User: The target is a BrnT family toxin from Hyphomicrobiales.

Target sequence: MGQNATCSWHDEKREIVFRSRGIDFADLEAFFCDSQAIVRLDDRRDYGEQRFNMLAREFGVVLNITFTPRAGRYHLISARIANRKEREIYAEAKR

Starting nanobody, numbered sequentially along the chain: QVQLQESGGGLVQAGGSLRLSCAGSGRISDFLYVAWFRQAPGKEREFVSSIFIINDATVYRDSVKGRFTIARDNAANAVYLQMNSLKPEDTAVYYCAAQLYGSNTAYWGQGTQVTVSS

A model of the two together, with the target as the first chain:
């Protein structure tokens, strides 16, 4: 279990996502400071925890970050570069 | 120990509006997020809306989007749920919930009844 001040994660998932996508969970806390972020509820209902998808921009890139609030941090489940439709949704949202 | 208290529930006709408030002994700025849930008799509790304190991002279940607005008021140390265009299917006990930064504990209020008559 890894963490910084804002986020937590499973270290195995951090390694997988970094190796496959070049995205390091340890660098994602800045994305949570995006005042233009769009957050939506994940439709999965089997876990007892609410999961969320966030579209947020930082470092010149829009990411789709899947997370759940857990134990006082944003627990990172997954992250990927936003696809074209998601980038359009992000760009079209009014500030 | 944080205690949450909902207020603002009541009886309203369909098409009407209510504003729910969630206040507590803790500072809103210390929370990770604040969320509203609701539960109708004989049904499971369901997510309604949330606000993430770090970036003010808001989330709504699809059936209330465009009708409900969640916001925080730091000066009043409260989170509000403005409910417009109410429908009979919005009838439920509404609960606020929050989780503090650095805490394993989720805090829940006792609930406030919202009844929408046709």
């Amino acid at each position: 279990m890894g963490q910084n001040a804002t986020c937590s994660w499973h270290d195995e998932k951090r390694e997988i996502v970094f190796r496959s996508r070049g995205i390091d969970f340890a660098d994602l806390e800045a994305f949570f400071c995006d005042s233009q972020a769009i957050v939506r509820l994940d439709d999965r209902r089997d876990y007892g925890e609410q999961r969320f998808n966030m579209l947020a921009r930082e470092f010149g890139v829009v990411l789709n970050i899947t997370f759940t609030p857990r134990a006082g941090r944003y627990h990172l489940i997954s992250a990927r570069i936003a696809n074209r439709k998601e980038r359009e949704i992000y760009a079209e949202a009014k500030r | 120990q944080v205690q949450l208290q909902e207020s603002g529930g009541g009886l309203v006709q369909a098409g009407g509006s209510l504003r729910l408030s969630c206040a507590g002994s803790g500072r809103i700025s210390d929370f990770l997020y604040v969320a509203w849930f609701r539960q109708a008799p004989g049904k499971e509790r369901e997510f309604v809306s949330s606000i993430f304190i770090i970036n003010d991002a808001t989330v709504y279940r699809d059936s209330v989007k465009g009708r409900f607005t969640i916001a925080r008021d730091n000066a009043a140390n409260a989170v509000y749920l403005q409910m417009n265009s109410l429908k009979p299917e919005d009838t439920a006990v509404y609960y606020c919930a929050a989780q503090l930064y650095g805490s394993n504990t989720a805090y829940w209020g006792q609930g406030t009844q919202v009844t929408v008559s046709s």

Advisor: All structures and binding effects here are predictions from computer models of the interface, not measurements.

User: The first round makes L32G, N55E, Q99K and S103T in the binder. Leu32 in CDR1 rests against target Pro69, Gly72, Arg73 and Tyr74. Asn55 in CDR2 hydrogen-bonds to the target's Phe32 backbone, and in CDR3, Gln99 bonds to its Ala71 and Gly72 backbone and Ser103 to Gly72. What happens?

Advisor: The predicted effect is negative, and the starting design remains the incumbent. No reliable binding arrangement emerges. Glycine removes leucine's nonpolar surface, a plausible cost, but any of the mutations could contribute.

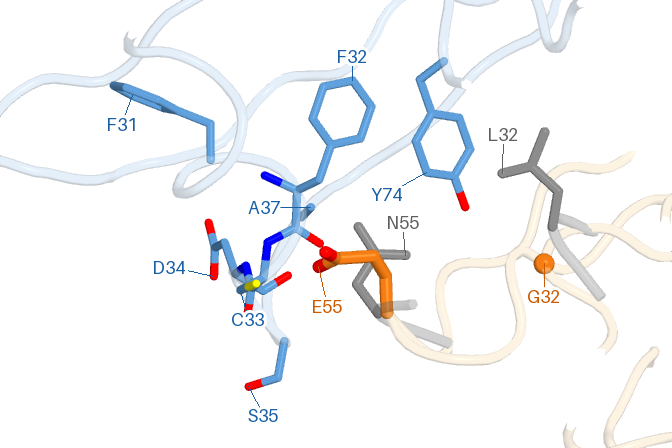
N55E and L32G near target Phe32 and Tyr74, with old side chains gray, new ones orange and target residues blue. The close-ups each come from a single predicted structure, whose polar contacts are dashed; the text counts only contacts that most of the models share.

User: What about F52E with Y101T? Binder Phe52 in CDR2 lies against target Val39, Phe52, Phe67 and Tyr74, while Tyr101 in CDR3 only grazes the target.

Advisor: This pair is predicted to be deleterious, and the model cannot place the binder with confidence. Glutamate would bring a charge onto a hydrophobic patch of the target's strands, probably a poor exchange for an aromatic ring.

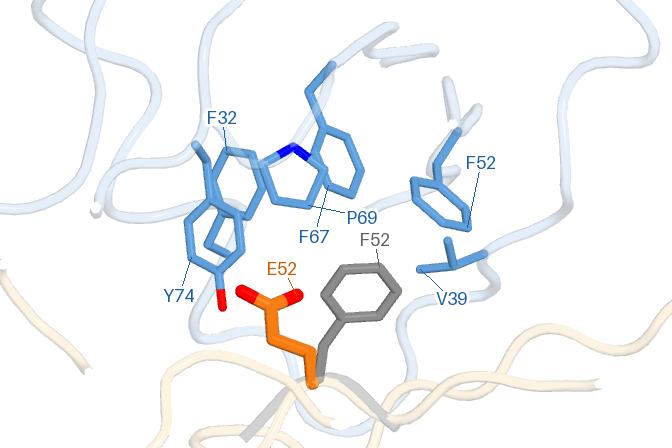
F52E beside target Val39, Phe52, Phe67 and Tyr74.

User: Next come Q99E and Y101Q. Gln99 bonds to the backbone of the target's Ala71–Gly72 loop, and Tyr101 brushes target Ala5, Thr6, Gly72 and Tyr74.

Advisor: The variant is predicted to bind much more tightly and becomes the incumbent. Glu99 keeps the loop hydrogen bonds, Gln101 brushes only Gly72, and binder Asn55 loses its packing against target Phe32. A carboxylate may accept bonds from backbone NH groups better than an amide does, or shedding a bulky, little-used ring may help. The pair does not separate these ideas.

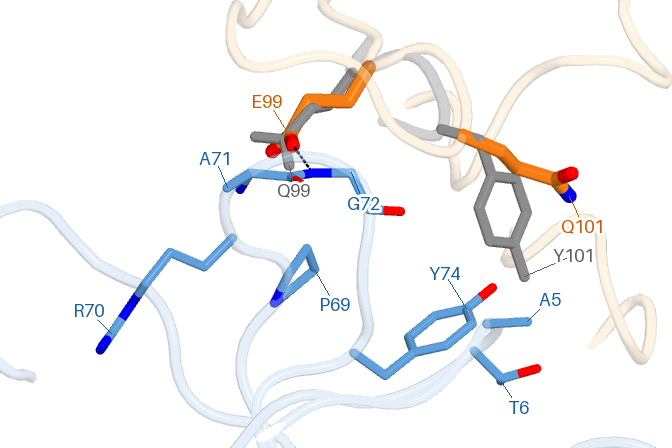
Q99E and Y101Q around target Ala71, Gly72 and Tyr74.

User: On that new incumbent, how do F52D and S103A fare? Binder Phe52 covers the hydrophobic patch, now including target Pro69, and Ser103 pairs backbone to backbone with target Gly72.

Advisor: The predicted effect is strongly negative, with no dependable model of the complex. Alanine can still make a backbone bond, so suspicion falls more on aspartate, which is short, charged and costly to strip of water.

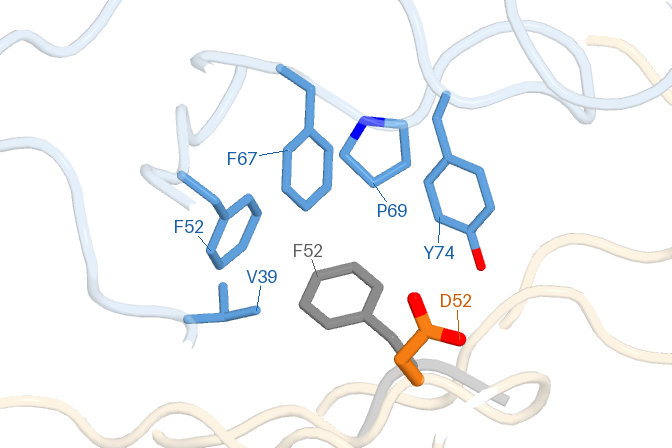
F52D beside target Val39, Phe52, Phe67 and Pro69.

User: And F52N, E99L, Q101S and S103T? Binder Phe52 sits on that patch, Glu99 and Ser103 bond to the target loop, and Gln101 skims it.

Advisor: Much weaker binding is predicted, and the binder's placement is uncertain. Asparagine is uncharged but still polar, and leucine's side chain cannot hydrogen-bond, so both the patch and the loop may lose suitable partners.

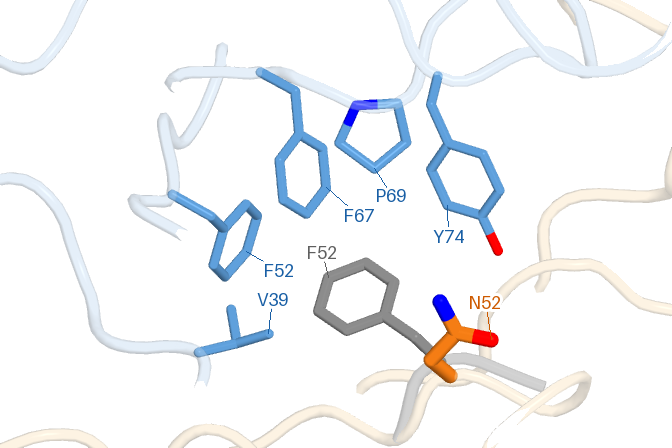
F52N with target Val39, Phe52, Phe67 and Tyr74.

User: What of Y33R and L100F? Tyr33 in CDR1 leans on target Pro69, and Leu100 in CDR3 lightly touches target Gly72.

Advisor: Together they are predicted to be highly deleterious, leaving no trustworthy pose. Aromatic rings stack well against proline, which arginine may not reproduce, though the bulkier Phe100 could also disturb CDR3.

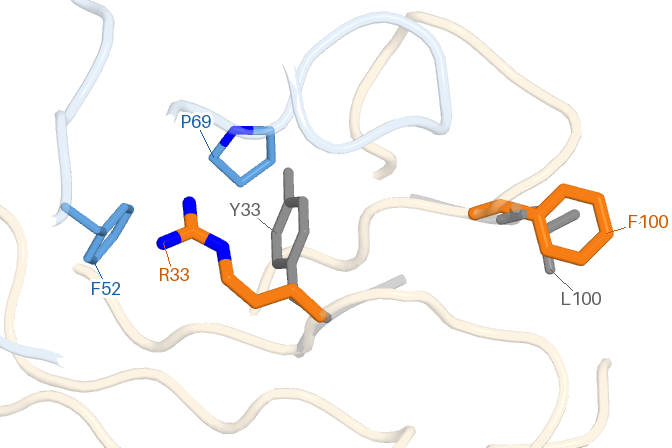
Y33R and L100F near target Phe52 and Pro69.

User: Now take F52K with I54V. Binder Phe52 contacts the hydrophobic patch, and Ile54 in CDR2 contacts target Phe32 and Cys33, in a helix, plus Tyr74.

Advisor: This variant is predicted to bind far more weakly and finds no settled position. Lysine's charged tip probably suits the patch poorly, while valine shortens the reach toward the helix.

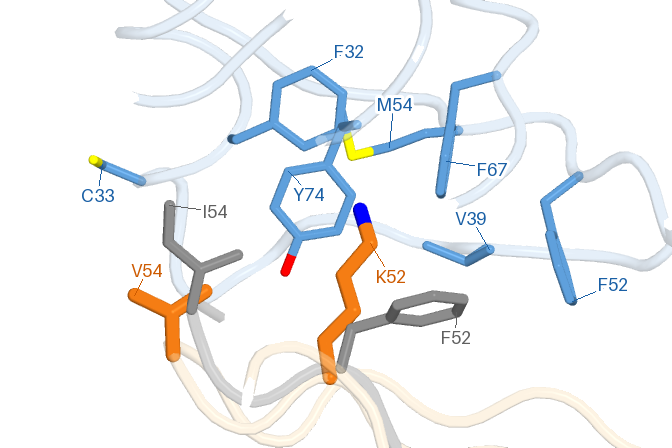
F52K and I54V among target Phe32, Cys33, Phe52 and Phe67.

User: How about L32P, F52A, I53T and N55Y? Binder Leu32 and Phe52 both lie against target Pro69 and Tyr74, Ile53 grazes Tyr74, and Asn55 bonds to the target's Phe32 backbone.

Advisor: The predicted effect is sharply negative, with no credible arrangement. Alanine would leave much of the patch uncovered, and proline restricts the CDR1 backbone and lacks an NH donor. No single cause can be picked out.

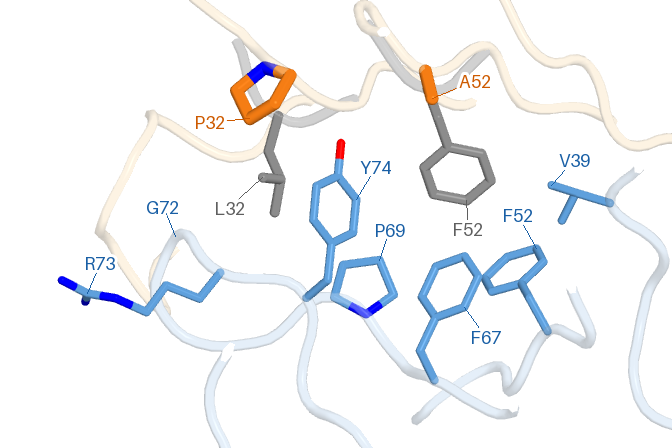
L32P and F52A near target Phe67, Pro69 and Tyr74.

User: What follows from E99F and L100Q? Glu99 bonds to the backbone of target Ala71 and Gly72, and Leu100 just reaches Gly72.

Advisor: The pair is predicted to be strongly deleterious. The nanobody adopts a different pose, with Phe99 grazing target Asp34 and Ala37, and Gln100 grazing Val39. Phenylalanine cannot replace glutamate's hydrogen bonds, which may help hold CDR3 at the loop.

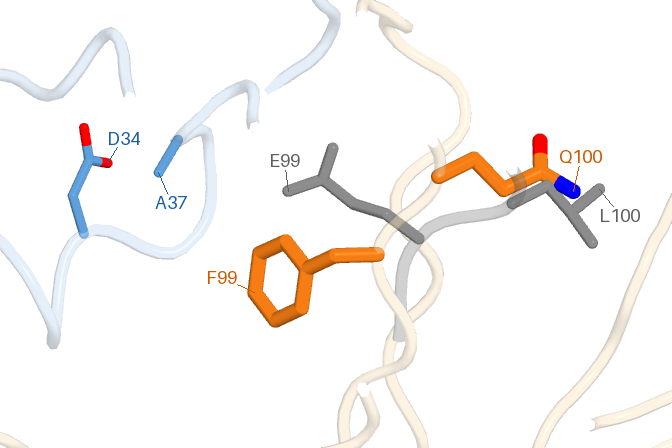
E99F and L100Q with target Asp34 and Ala37.

User: The next round combines A57S, E99Q, Q101D and A106P. Ala57 in CDR2 touches target Val39, Glu99 bonds to the loop, Gln101 skims it, and Ala106 in CDR3 has no consistent contact.

Advisor: Predicted binding is far weaker, and the pose is unresolved. Gln99 makes the loop bonds in the starting design, so its return alone is an incomplete explanation. Proline may distort CDR3, or serine may suit the nonpolar Val39 less well.

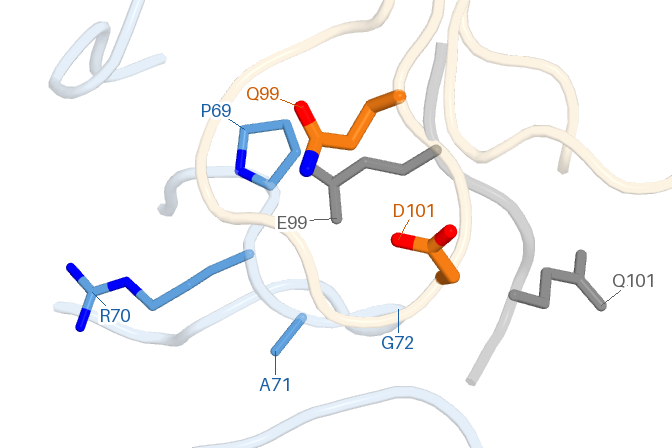
E99Q and Q101D by target Arg70, Ala71 and Gly72.

User: What do Y33F and I54N do? Tyr33 rests on target Pro69, and Ile54 on target Phe32, Cys33 and Tyr74.

Advisor: They have a large negative predicted effect, and no convincing complex forms in the model. Phe33 keeps its ring, so the polar Asn54 among nonpolar neighbors seems the likelier problem, although the lost hydroxyl could matter.

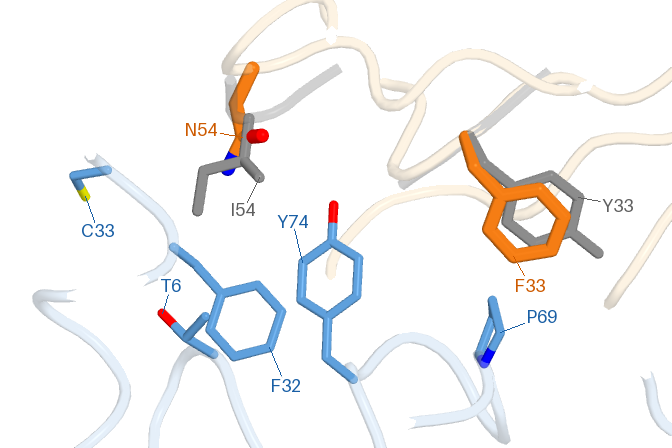
I54N and Y33F near target Phe32, Cys33, Pro69 and Tyr74.

User: And I54G with L100E? Ile54 meets those same helix residues and Tyr74, while Leu100 brushes target Gly72.

Advisor: This combination is predicted to bind more weakly. Gly54 only skims isoleucine's former partners, and Glu100 still brushes Gly72. Binder Asn55 gains packing against target Phe32 and Cys33, but binder Phe52 loses target Val39. CDR2 seems to adjust without fully replacing the missing side chain.

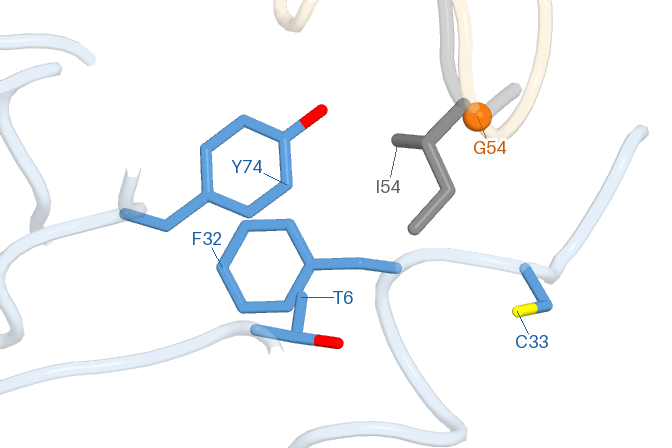
I54G facing target Phe32, Cys33 and Tyr74.

User: Next are N104A and A106T in CDR3. Asn104 lightly touches target Ala71, and Ala106 makes no lasting contact.

Advisor: The pair is predicted to be beneficial and is carried forward as the incumbent. Ala104 still grazes Ala71, Thr106 has no steady partner, and binder Ile54 loses its packing on target Cys33. These contacts do not explain the gain, though an effect on CDR3 shape is possible.

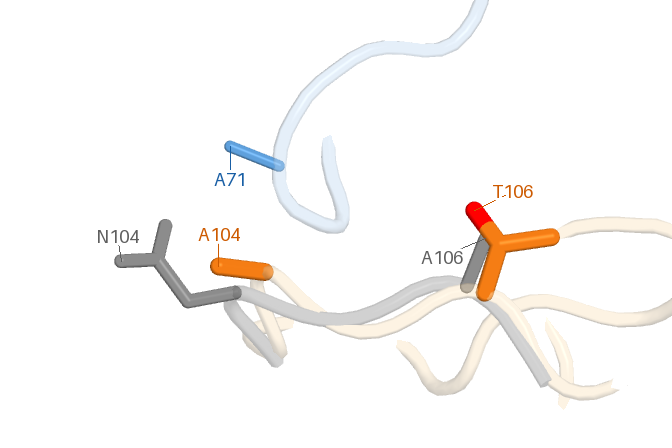
N104A and A106T with target Ala71.

User: What about D30S, N55Q, D56N and T105N? Asn55 bonds to the target's Phe32 backbone. Asp30 in CDR1, Asp56 in CDR2 and Thr105 in CDR3 have no regular contacts.

Advisor: The predicted effect is positive, so all four mutations join the incumbent. Gln55 keeps the Phe32 bond, lies against target Ala37 and hydrogen-bonds to target Tyr74. Asn56 brushes target Ser35, while Ser30 and Asn105 stay free of steady contact. Binder Ile54 trades target Phe32 for Cys33, and Tyr74 loses its backbone bond with binder Leu32 and its packing with binder Phe52. Glutamine's longer reach may help, as may removing negative charges, some near target Asp34, but neither is isolated.

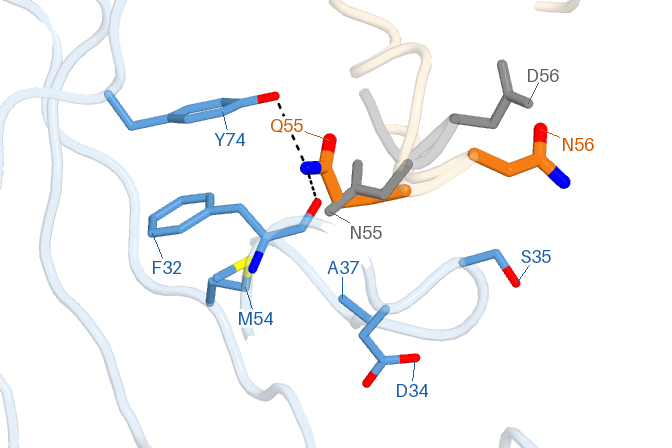
N55Q and D56N near target Phe32, Ser35, Ala37 and Tyr74.

User: How do E99S and S103D fare? Glu99 bonds to the backbone of target Ala71 and Gly72, and Ser103 pairs its backbone with Gly72.

Advisor: They are predicted to be deleterious. Ser99 has no steady contact, whereas Asp103 retains the backbone bond and binder Ala104 now nestles against Ala71. Serine is probably too short to reach the loop from position 99.

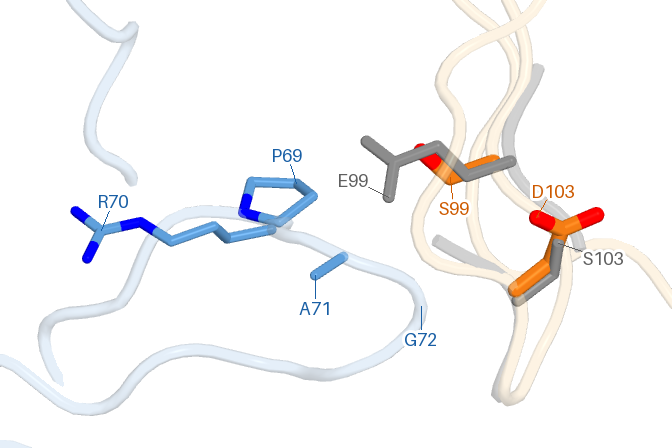
E99S and S103D beside target Ala71 and Gly72.

User: Consider Y33F, Q55G, E99N and G102K. Tyr33 touches target Pro69, and Gln55 reaches target Phe32, Ala37 and Tyr74. Glu99 bonds to the loop, and Gly102 pairs its backbone with target Gly72.

Advisor: The variant is predicted to bind much more weakly, with no well-defined placement. Glycine removes the amide at 55, asparagine shortens position 99, and lysine may crowd the close backbone approach at 102. Any of these could matter.

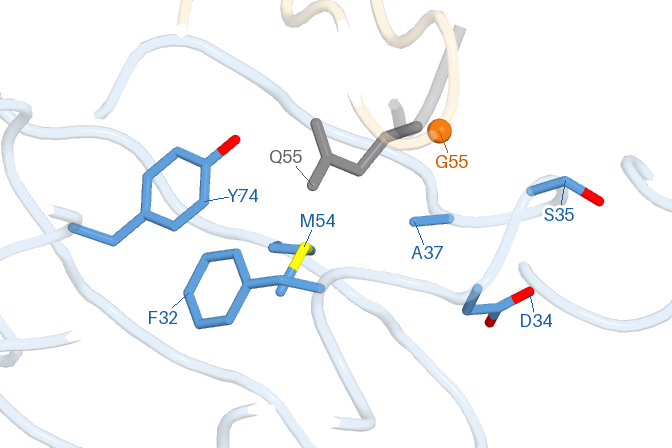
Q55G near target Phe32, Ala37 and Tyr74.

User: What happens with L32I and F52K? Binder Leu32 contacts target Pro69, Gly72, Arg73 and Tyr74, and binder Phe52 covers target Val39, Phe52, Phe67 and Pro69.

Advisor: The predicted effect is heavily negative, and the model settles on no pose. Isoleucine preserves hydrophobicity, albeit with different branching, so lysine on the nonpolar patch is again the stronger suspect.

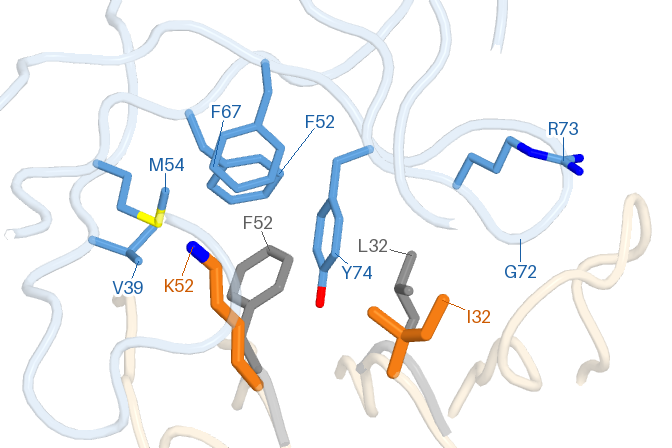
F52K and L32I among target Val39, Phe52, Phe67 and Tyr74.

User: And I54V with E99Q? Ile54 touches target Cys33, and Glu99 bonds to the backbone of target Ala71 and Gly72.

Advisor: This pair is predicted to be very deleterious. The pose shifts: Val54 has no steady contact, and Gln99 moves to target Ile38 and Val39, bonding to the Val39 backbone. Because glutamine can bond to the loop in the starting design, the shift may reflect modest losses at both sites together.

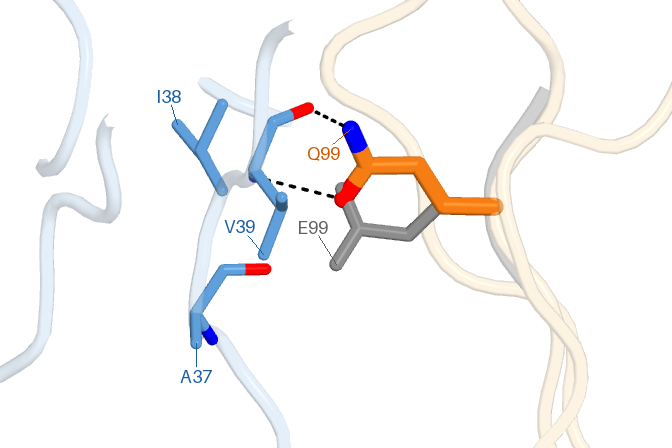
E99Q with target Ala37, Ile38 and Val39.

User: Which design comes out best overall?

Advisor: It is the incumbent carrying D30S, N55Q, D56N, Q99E, Y101Q, N104A, T105N and A106T. It is predicted to bind much more tightly than the start, with a confidently modelled interface.

Final sequence: QVQLQESGGGLVQAGGSLRLSCAGSGRISSFLYVAWFRQAPGKEREFVSSIFIIQNATVYRDSVKGRFTIARDNAANAVYLQMNSLKPEDTAVYYCAAELQGSANTYWGQGTQVTVSS

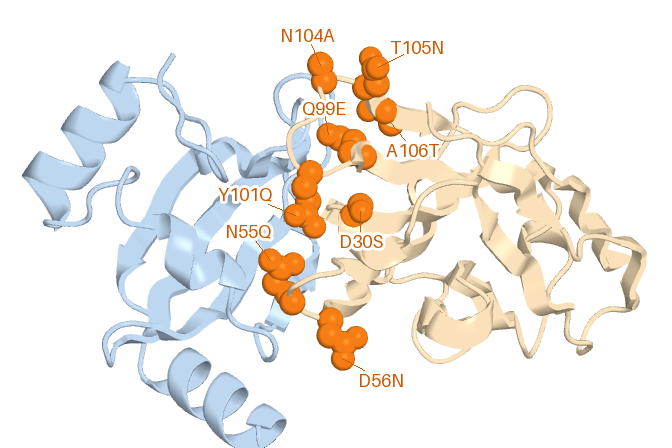
The whole final complex, with the target pale blue, the binder pale orange and side chains that differ from the start as orange spheres.

User: So what does this target want from a binder?

Advisor: The predictions favor hydrophobic cover for its strands. Binder Phe52 lies on target Val39, Phe52, Phe67 and Pro69, flanked by binder Leu32 and Tyr33 at Pro69. Binder Ala57 and framework residues Phe47 and Val59 extend that cover across target Val39, Leu41 and Phe52.

At the target's Ala71–Gly72 loop, they favor a long hydrogen-bond acceptor at binder position 99, preferably glutamate, with Gly102 and Ser103 pairing through their backbones. Near the helix, they favor the nonpolar Ile54 and an amide at 55, where glutamine bridges target Phe32 and Tyr74.

They disfavor charged, polar or tiny residues at binder position 52, smaller ones at 54, and short or nonpolar ones at 99. Since every round combines mutations, these preferences remain inferences from recurring patterns.